Target, the addiction module toxin RelE from Caulobacteraceae: MDGRRLKAIWTPQAQAELEDGVNFIARDNISAAIATEDRVLASAAGLRDFPNKGRARPDGRRELVVAATPFLLVYRVEHDSVLILRVWHTSREPQA

Starting nanobody (VHH): EVQLVESGGGLVQPGGSLRLSCAASGFTSIEYKQIGWVRRAPGKGEELVARIRAAIGSTSYADSVKGRFTISADISKNTAYLQMNSLRVEDTAVYYCARVLVRGDLSNYAVDYWGQGTLVTVSS

Backbone model:
């Protein structure tokens, strides 16, 4: 098989959670909000090359803390994609 | 340093079409950015007419252009596009490519970087 890169696919829930988190930061600091969104999107894109970078959970999902942000990604590795399921604030306990 | 360079503006008759291009120079990928087209026209102020988030596969349009304008991106060329169809005289404006942060709908946004702008004139 040619050197195929996984696709990153975002669920509607993950998209909304990213938007809400970034908008919350933007209320006080627009530049920080932009930088945070950049870091989250870049981290998710990096999972296309390194899908096992995030910590494995017992339920088959994975978690990746996004450096220099208050967020983590909850995702699943599929055949041809990484599916971004949630964007969680790191001060909250992720739901199963 | 990141720069956004627009092209494709010009004079066109009502009902015509134009395609604007926005090439990002430097090493910053537009894939991970919100890129939008903001227009400024006398008497109408400033309006974000379209926004794309290529990494997510999401686009949004102002009601004034919905169904007539299409925003897209070619990540390999680091270039965004605005296809403008069924142009009207009221679409006459300077169109700016911009890196934006949209808060909710397109009426609430902040701009991080502006392009230089390209003039679109729609007249008979």
């Amino acid at each position: 098989m040619d050197g195929r890169r996984l696709k990153a696919i975002w669920t509607p829930q993950a998209q909304a959670e990213l938007e809400d988190g970034v908008n919350f930061i933007a209320r006080d600091n627009i530049s920080a909000a932009i930088a945070t969104e950049d870091r989250v999107l870049a981290s998710a894109a990096g999972l296309r090359d390194f899908p096992n970078k995030g910590r494995a959970r017992p339920d088959g999902r994975r978690e990746l803390v996004v450096a220099a942000t208050p967020f983590l990604l909850v995702y699943r590795v599929e055949h041809d994609s990484v599916l971004i399921l949630r964007v969680w604030h790191t001060s909250r306990e992720p739901q199963a | 340093e990141v720069q956004l360079v627009e092209s494709g503006g010009g004079l066109v008759q009502p009902g015509g079409s134009l395609r604007l291009s926005c090439a990002a120079s430097g090493f910053t990928s537009i894939e991970y950015k919100q890129i939008g087209w903001v227009r400024r026209a006398p008497g109408k102020g400033e309006e974000l007419v379209a926004r794309i988030r290529a990494a997510i596969g999401s686009t949004s349009y102002a009601d004034s252009v919905k169904g007539r304008f299409t925003i897209s991106a070619d990540i390999s060329k680091n270039t965004a596009y605005l296809q403008m169809n069924s142009l009207r005289v009221e679409d006459t404006a300077v169109y700016y490519c911009a890196r934006v942060l949209v808060r909710g709908d397109l009426s609430n946004y902040a701009v991080d970087y502006w392009g230089q702008g390209t003039l679109v004139t729609v007249s008979s």

The site is mostly helical. Binder Y32, I56 and L101 cover hydrophobic surface that includes target W10, I34, L41 and A45. Around them are salt bridges from binder E31 to target R48, binder R53 to target E37, and binder K33 and R99 to target D38. Numbering is sequential along each chain, with no antibody scheme.

All structures and outcomes here are computed, and no binding has been measured. Each trial modifies the parent sequence, meaning the best design so far.

## Trial 1: Q34Y

Q34Y in CDR1 scores far below the starting design. The glutamine lies against target E37 and hydrogen bonds to it, while the tyrosine variant cannot be placed reliably on the target. The ring may be too bulky for this spot, but there are no dependable new contacts to check that against.

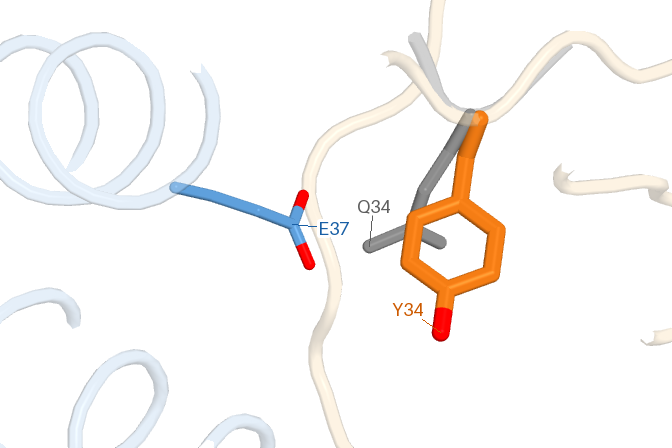
Q34Y overlaid on the earlier pose beside target E37, with the old side chain gray, the new one orange and the target's residues blue. Dashes in these pictures mark polar contacts in a single prediction; a bond that most other predictions lack is treated as absent in the text.

## Trial 2: D112G

The calculation strongly favors D112G in CDR3, and it becomes the parent sequence. The aspartate rests on target I34, whereas glycine only grazes target I30 and I34. Elsewhere, binder R99 gains a salt bridge to target E37, and the backbones of binder V102 and G104 gain hydrogen bonds to target N23 and E19, respectively. Removing a carboxylate from a hydrophobic patch probably helps, and glycine's flexibility may also let the loop settle.

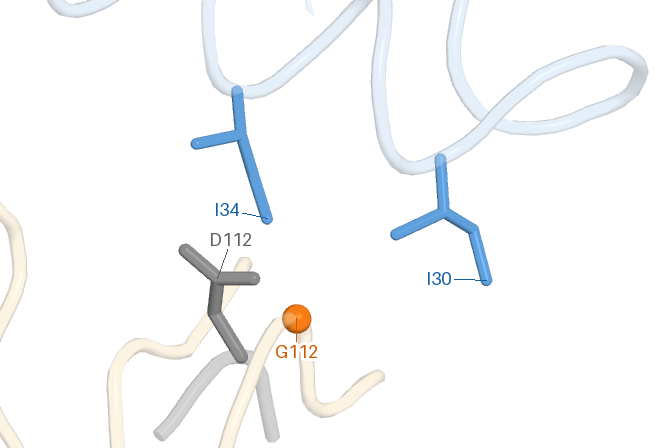
D112G with target I30 and I34.

## Trial 3: V102A

V102A in CDR3 is superior by the score and is carried forward with D112G. The backbone hydrogen bond to target N23 disappears, leaving alanine in marginal contact with target E19. Binder L101 now reaches target A33, and binder R103 forms a salt bridge with target D20, while target E37 loses its packing with binder Q34 and its bridge to binder R99. The benefit may lie in how a smaller residue lets its neighbors sit.

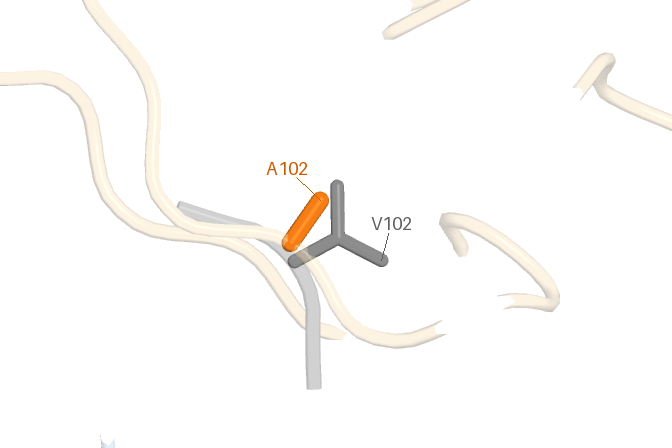
V102A, with no target residue near enough to draw.

## Trial 4: Y32F

Y32F in CDR1 scores below the parent sequence and is set aside. Either ring lies across target L41, A42 and A45. Only the hydroxyl is removed, and the unchanged contacts do not explain the drop.

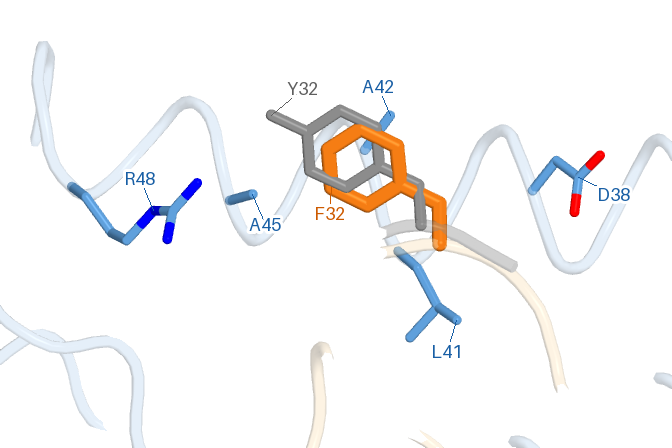
Y32F with target D38, L41, A42, A45 and R48.

## Trial 5: G104N

G104N in CDR3 is strongly disfavored by the calculation, so glycine stays. Both residues make the backbone hydrogen bond to target E19, and the added amide finds no new partner. The loop may need a backbone shape that glycine adopts more easily, though the contacts do not show this.

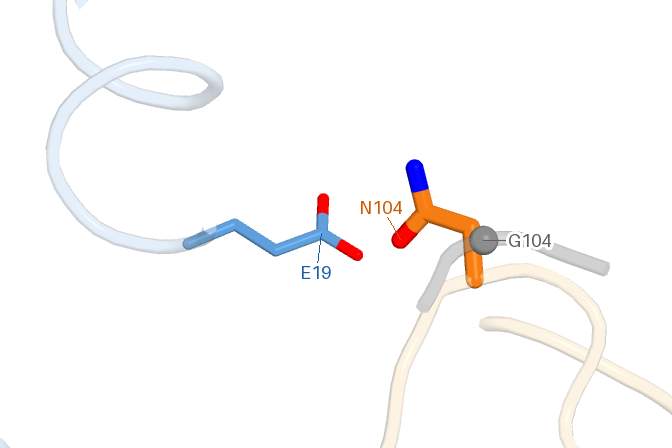
G104N beside target E19.

## Trial 6: K33H

With K33H in CDR1, the design is far inferior by the score and is dropped. In the parent sequence, the lysine now only brushes target D38 and L41. Histidine sits against target D38 and hydrogen bonds to it, binder Q34 regains its packing with target E37, and binder R99 hydrogen bonds to the backbone of target I34. These gains do not account for the result. One possibility is that a mostly neutral histidine complements this acidic stretch less well than a charged lysine.

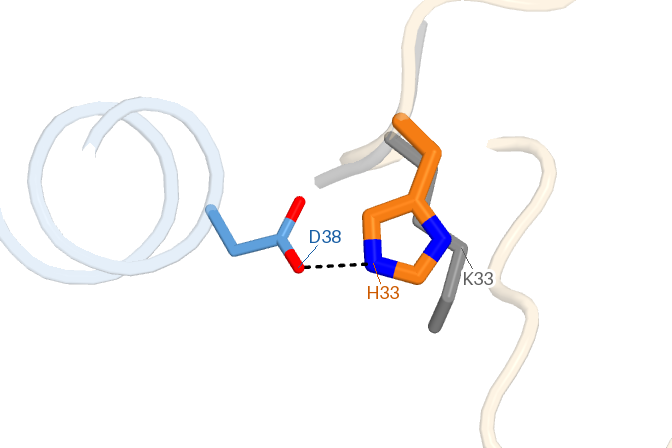
K33H beside target D38.

## Trial 7: Q34N and S58Y

Q34N in CDR1 and S58Y in CDR2 together score far below the parent sequence, and neither is kept. Beforehand, binder Q34 hydrogen bonds to target E37 and binder S58 skims target Q15. Afterward, the model finds no reliable arrangement for the complex. Asparagine may be too short to preserve the hydrogen bond, but this trial cannot separate the two substitutions.

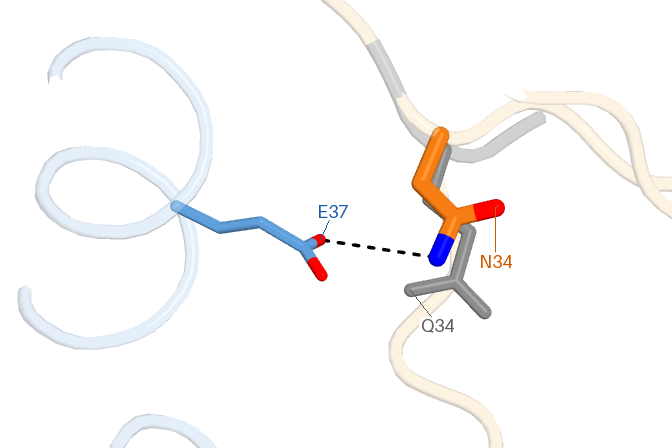
Q34N beside target E37.

## Trial 8: R103L

The calculation heavily disfavors R103L in CDR3, and arginine is retained. It lies along target E19 and forms a salt bridge with target D20, whereas leucine makes no lasting contact. The binder shifts, and its R99 picks up a salt bridge to target E37. A short nonpolar side chain has little to offer two carboxylates, so the loop probably loses an anchor.

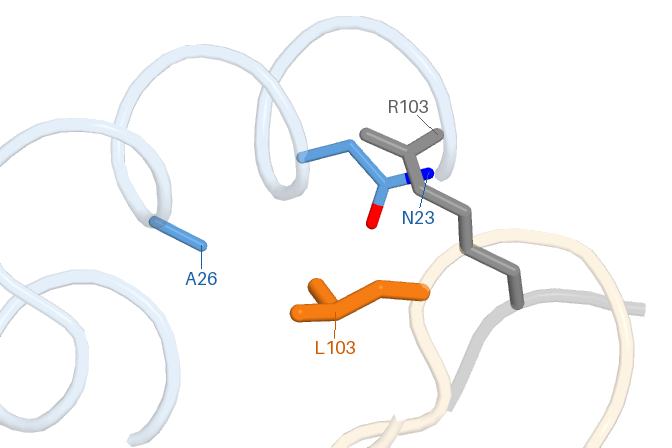
R103L with target N23 and A26, the old binder overlaid on the new pose.

## Trial 9: Q34Y and L101R

Combining Q34Y in CDR1 with L101R in CDR3 is inferior by the score, so the parent sequence stands. The binder shifts, and its residue 34 exchanges a hydrogen bond to target E37 for a hydrogen bond and packing with target E19. Binder R101 keeps the leucine's contacts with target V22, A33 and I34, adding salt bridges to target E19 and E37 and a hydrogen bond to target N23.

Meanwhile, binder E31 loses its bridge to target R48, which bonds to the backbone of binder F27 instead. Binder Y32 leaves target A42 and A45 for W10 and Q15. The new polar contacts apparently do not repay this displacement of CDR1.

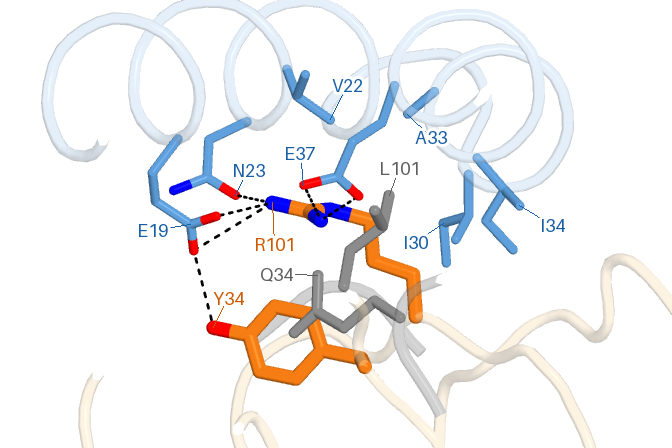
L101R and Q34Y with target E19, V22, N23, I30, A33, I34 and E37.

## Trial 10: V111L

V111L in CDR3 scores far below the parent sequence and is discarded. Valine lightly touches target I30, while leucine lightly touches target Q15 in a different binding pose. With so little direct contact, the β-branched valine may matter mainly for holding the loop's shape.

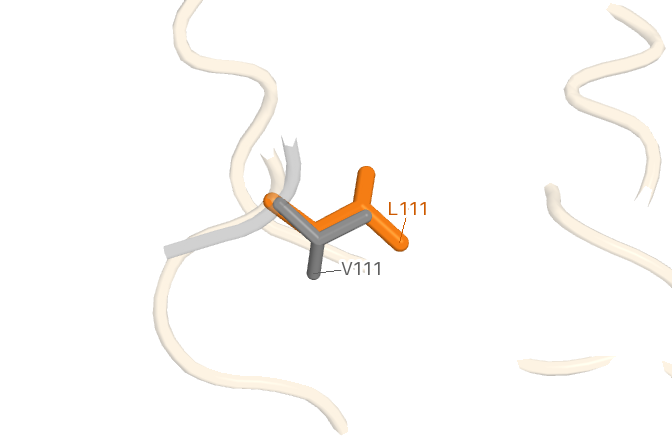
V111L with the old binder overlaid on the new pose and no target residue near enough to draw.

## Trial 11: S58Y

S58Y alone, in CDR2, is disfavored by the calculation, and serine stays. Both side chains only graze target Q15, so the ring adds bulk without useful packing, and the contacts give no clear cause for the loss. The larger drop in trial 7 suggests that Q34N adds a penalty there.

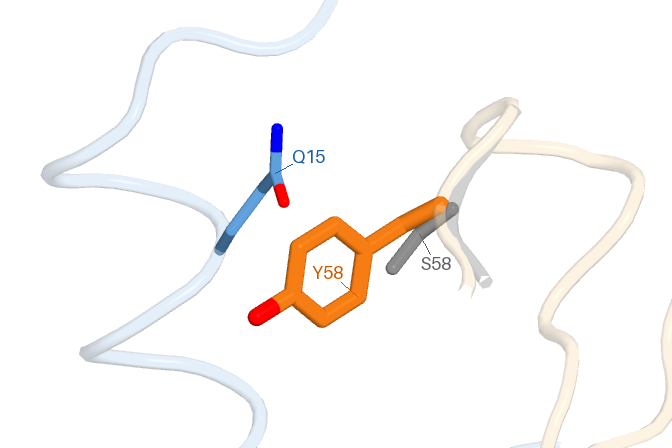
S58Y beside target Q15.

## Trial 12: I56F and R103L

The pair I56F in CDR2 and R103L in CDR3 is far inferior by the score and is not adopted. Binder I56 fits against target W10, Q15 and L41, and binder R103 engages target E19 and D20, but neither replacement holds a consistent contact. As the binder shifts, its E31 loses target R48 and its Y32 loses target A42 and A45. R103L is already very costly alone, so the share due to phenylalanine is uncertain.

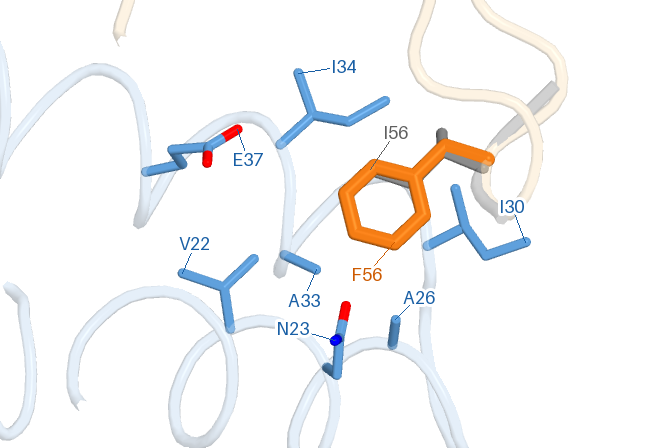
I56F with target V22, N23, A26, I30, A33, I34 and E37, the old binder overlaid on the new pose.

## Trial 13: Y32F and R99I

Y32F in CDR1 together with R99I in CDR3 scores above the parent sequence, and both are carried forward. Binder F32 keeps target L41, A42 and A45 and adds packing with target D38. Binder I99 gives up the arginine's salt bridge to target D38 but stays on target I34. Binder K33 and Y113 also close onto target I34, and binder Q34 again lies against target E37.

Y32F alone is disfavored on the same parent sequence in trial 4, so R99I makes the difference, at least with F32 present. A compact hydrophobic side chain plausibly lets the binder enclose target I34 more snugly.

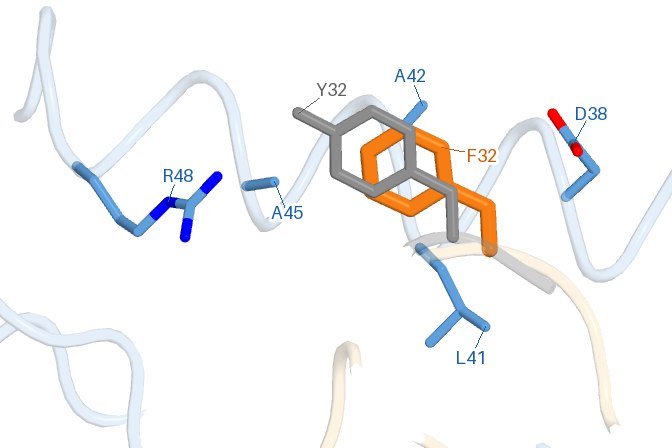
Y32F with target D38, L41, A42, A45 and R48.

## Trial 14: F32W

The calculation disfavors F32W in CDR1, leaving phenylalanine in place. Both rings cover target D38, L41, A42 and A45. The larger indole reaches nothing new and may fit the helix surface less comfortably, although the contacts do not distinguish them.

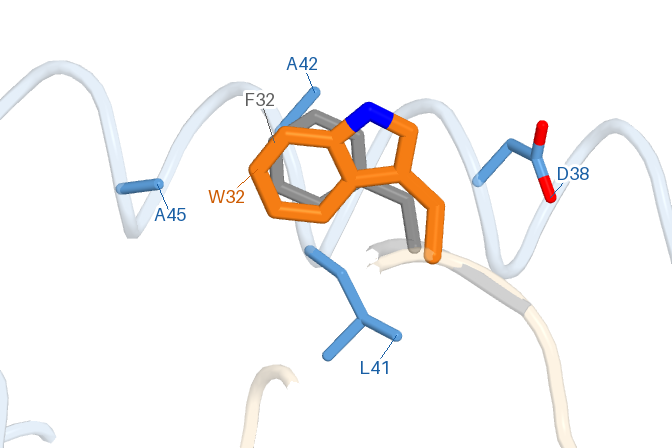
F32W with target D38, L41, A42 and A45.

## Trial 15: I99Y and R103K

I99Y and R103K, both in CDR3, give a design that is inferior by the score, and neither is kept. Tyrosine only brushes target I34, where isoleucine is well seated. Lysine still lies along target E19 and makes a backbone hydrogen bond to it, but lacks the salt bridges that arginine now makes to both target E19 and D20. Either the looser packing or the lost ion pairs could be responsible.

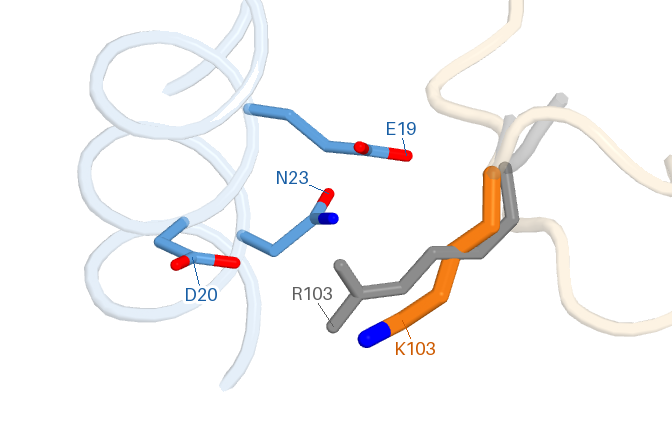
R103K with target E19, D20 and N23.

## Trial 16: Y113V

Y113V, at the end of CDR3, scores about level with the parent sequence, which stays unchanged. Tyrosine leans on target I34, while valine has no persistent target contact. That contact seems dispensable, perhaps because binder K33, I99 and L101 already surround target I34.

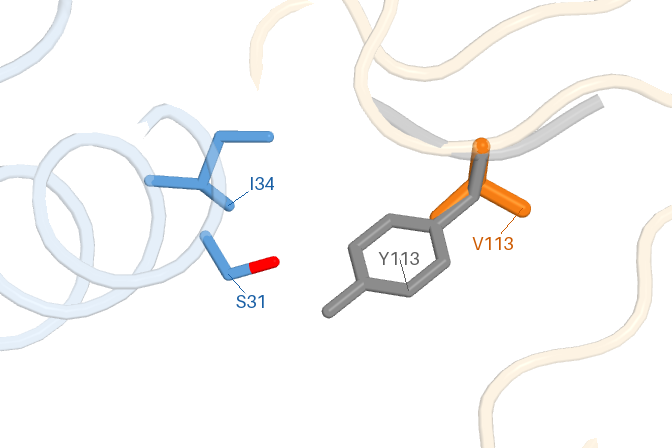
Y113V with target S31 and I34.

## The resulting design

The best design overall comes from trial 13. It carries Y32F, R99I, V102A and D112G, scores far above the start, and has a confidently predicted interface.

Final sequence: EVQLVESGGGLVQPGGSLRLSCAASGFTSIEFKQIGWVRRAPGKGEELVARIRAAIGSTSYADSVKGRFTISADISKNTAYLQMNSLRVEDTAVYYCAIVLARGDLSNYAVGYWGQGTLVTVSS

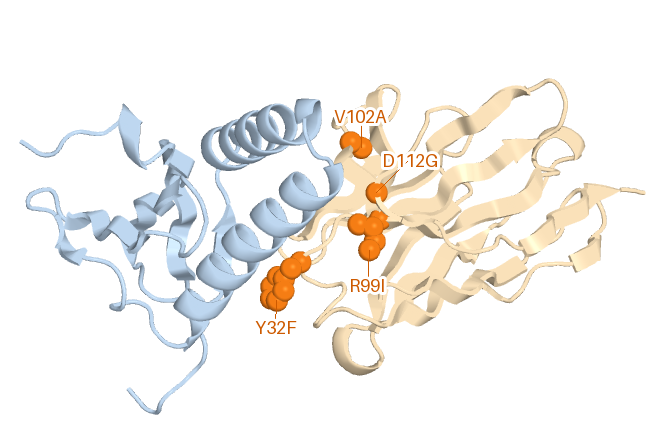
The whole final complex, with the target pale blue, the binder pale orange and the side chains that differ from the start as orange spheres.

## What this target wants from a binder

The predictions favor hydrophobic cover over two patches. Around target L41, binder F32 lies along the helix, A55 adds a contact, and I56 extends to target W10 and Q15. Around target I34, binder I99 and L101 supply aliphatic packing, with L101 also reaching target V22. Phenylalanine is preferred to tryptophan at binder position 32, but its only gain comes together with I99.

The favored designs also match the charges bordering those patches. Binder R103 pairs with target E19 and D20, binder K33 with target D38, binder Q34 and R53 with target E37, and binder E31 with target R48. Within CDR3, the calculation prefers the small residues A102, G104 and G112, along with valine at 111.

The predictions argue against an aspartate facing target I34, giving up the positive charge at binder position 33 or 103, and replacing binder Q34 or enlarging S58 with tyrosine. Extra polar contacts do not guarantee better predicted binding, and every variant here that shifts or changes the pose is disfavored.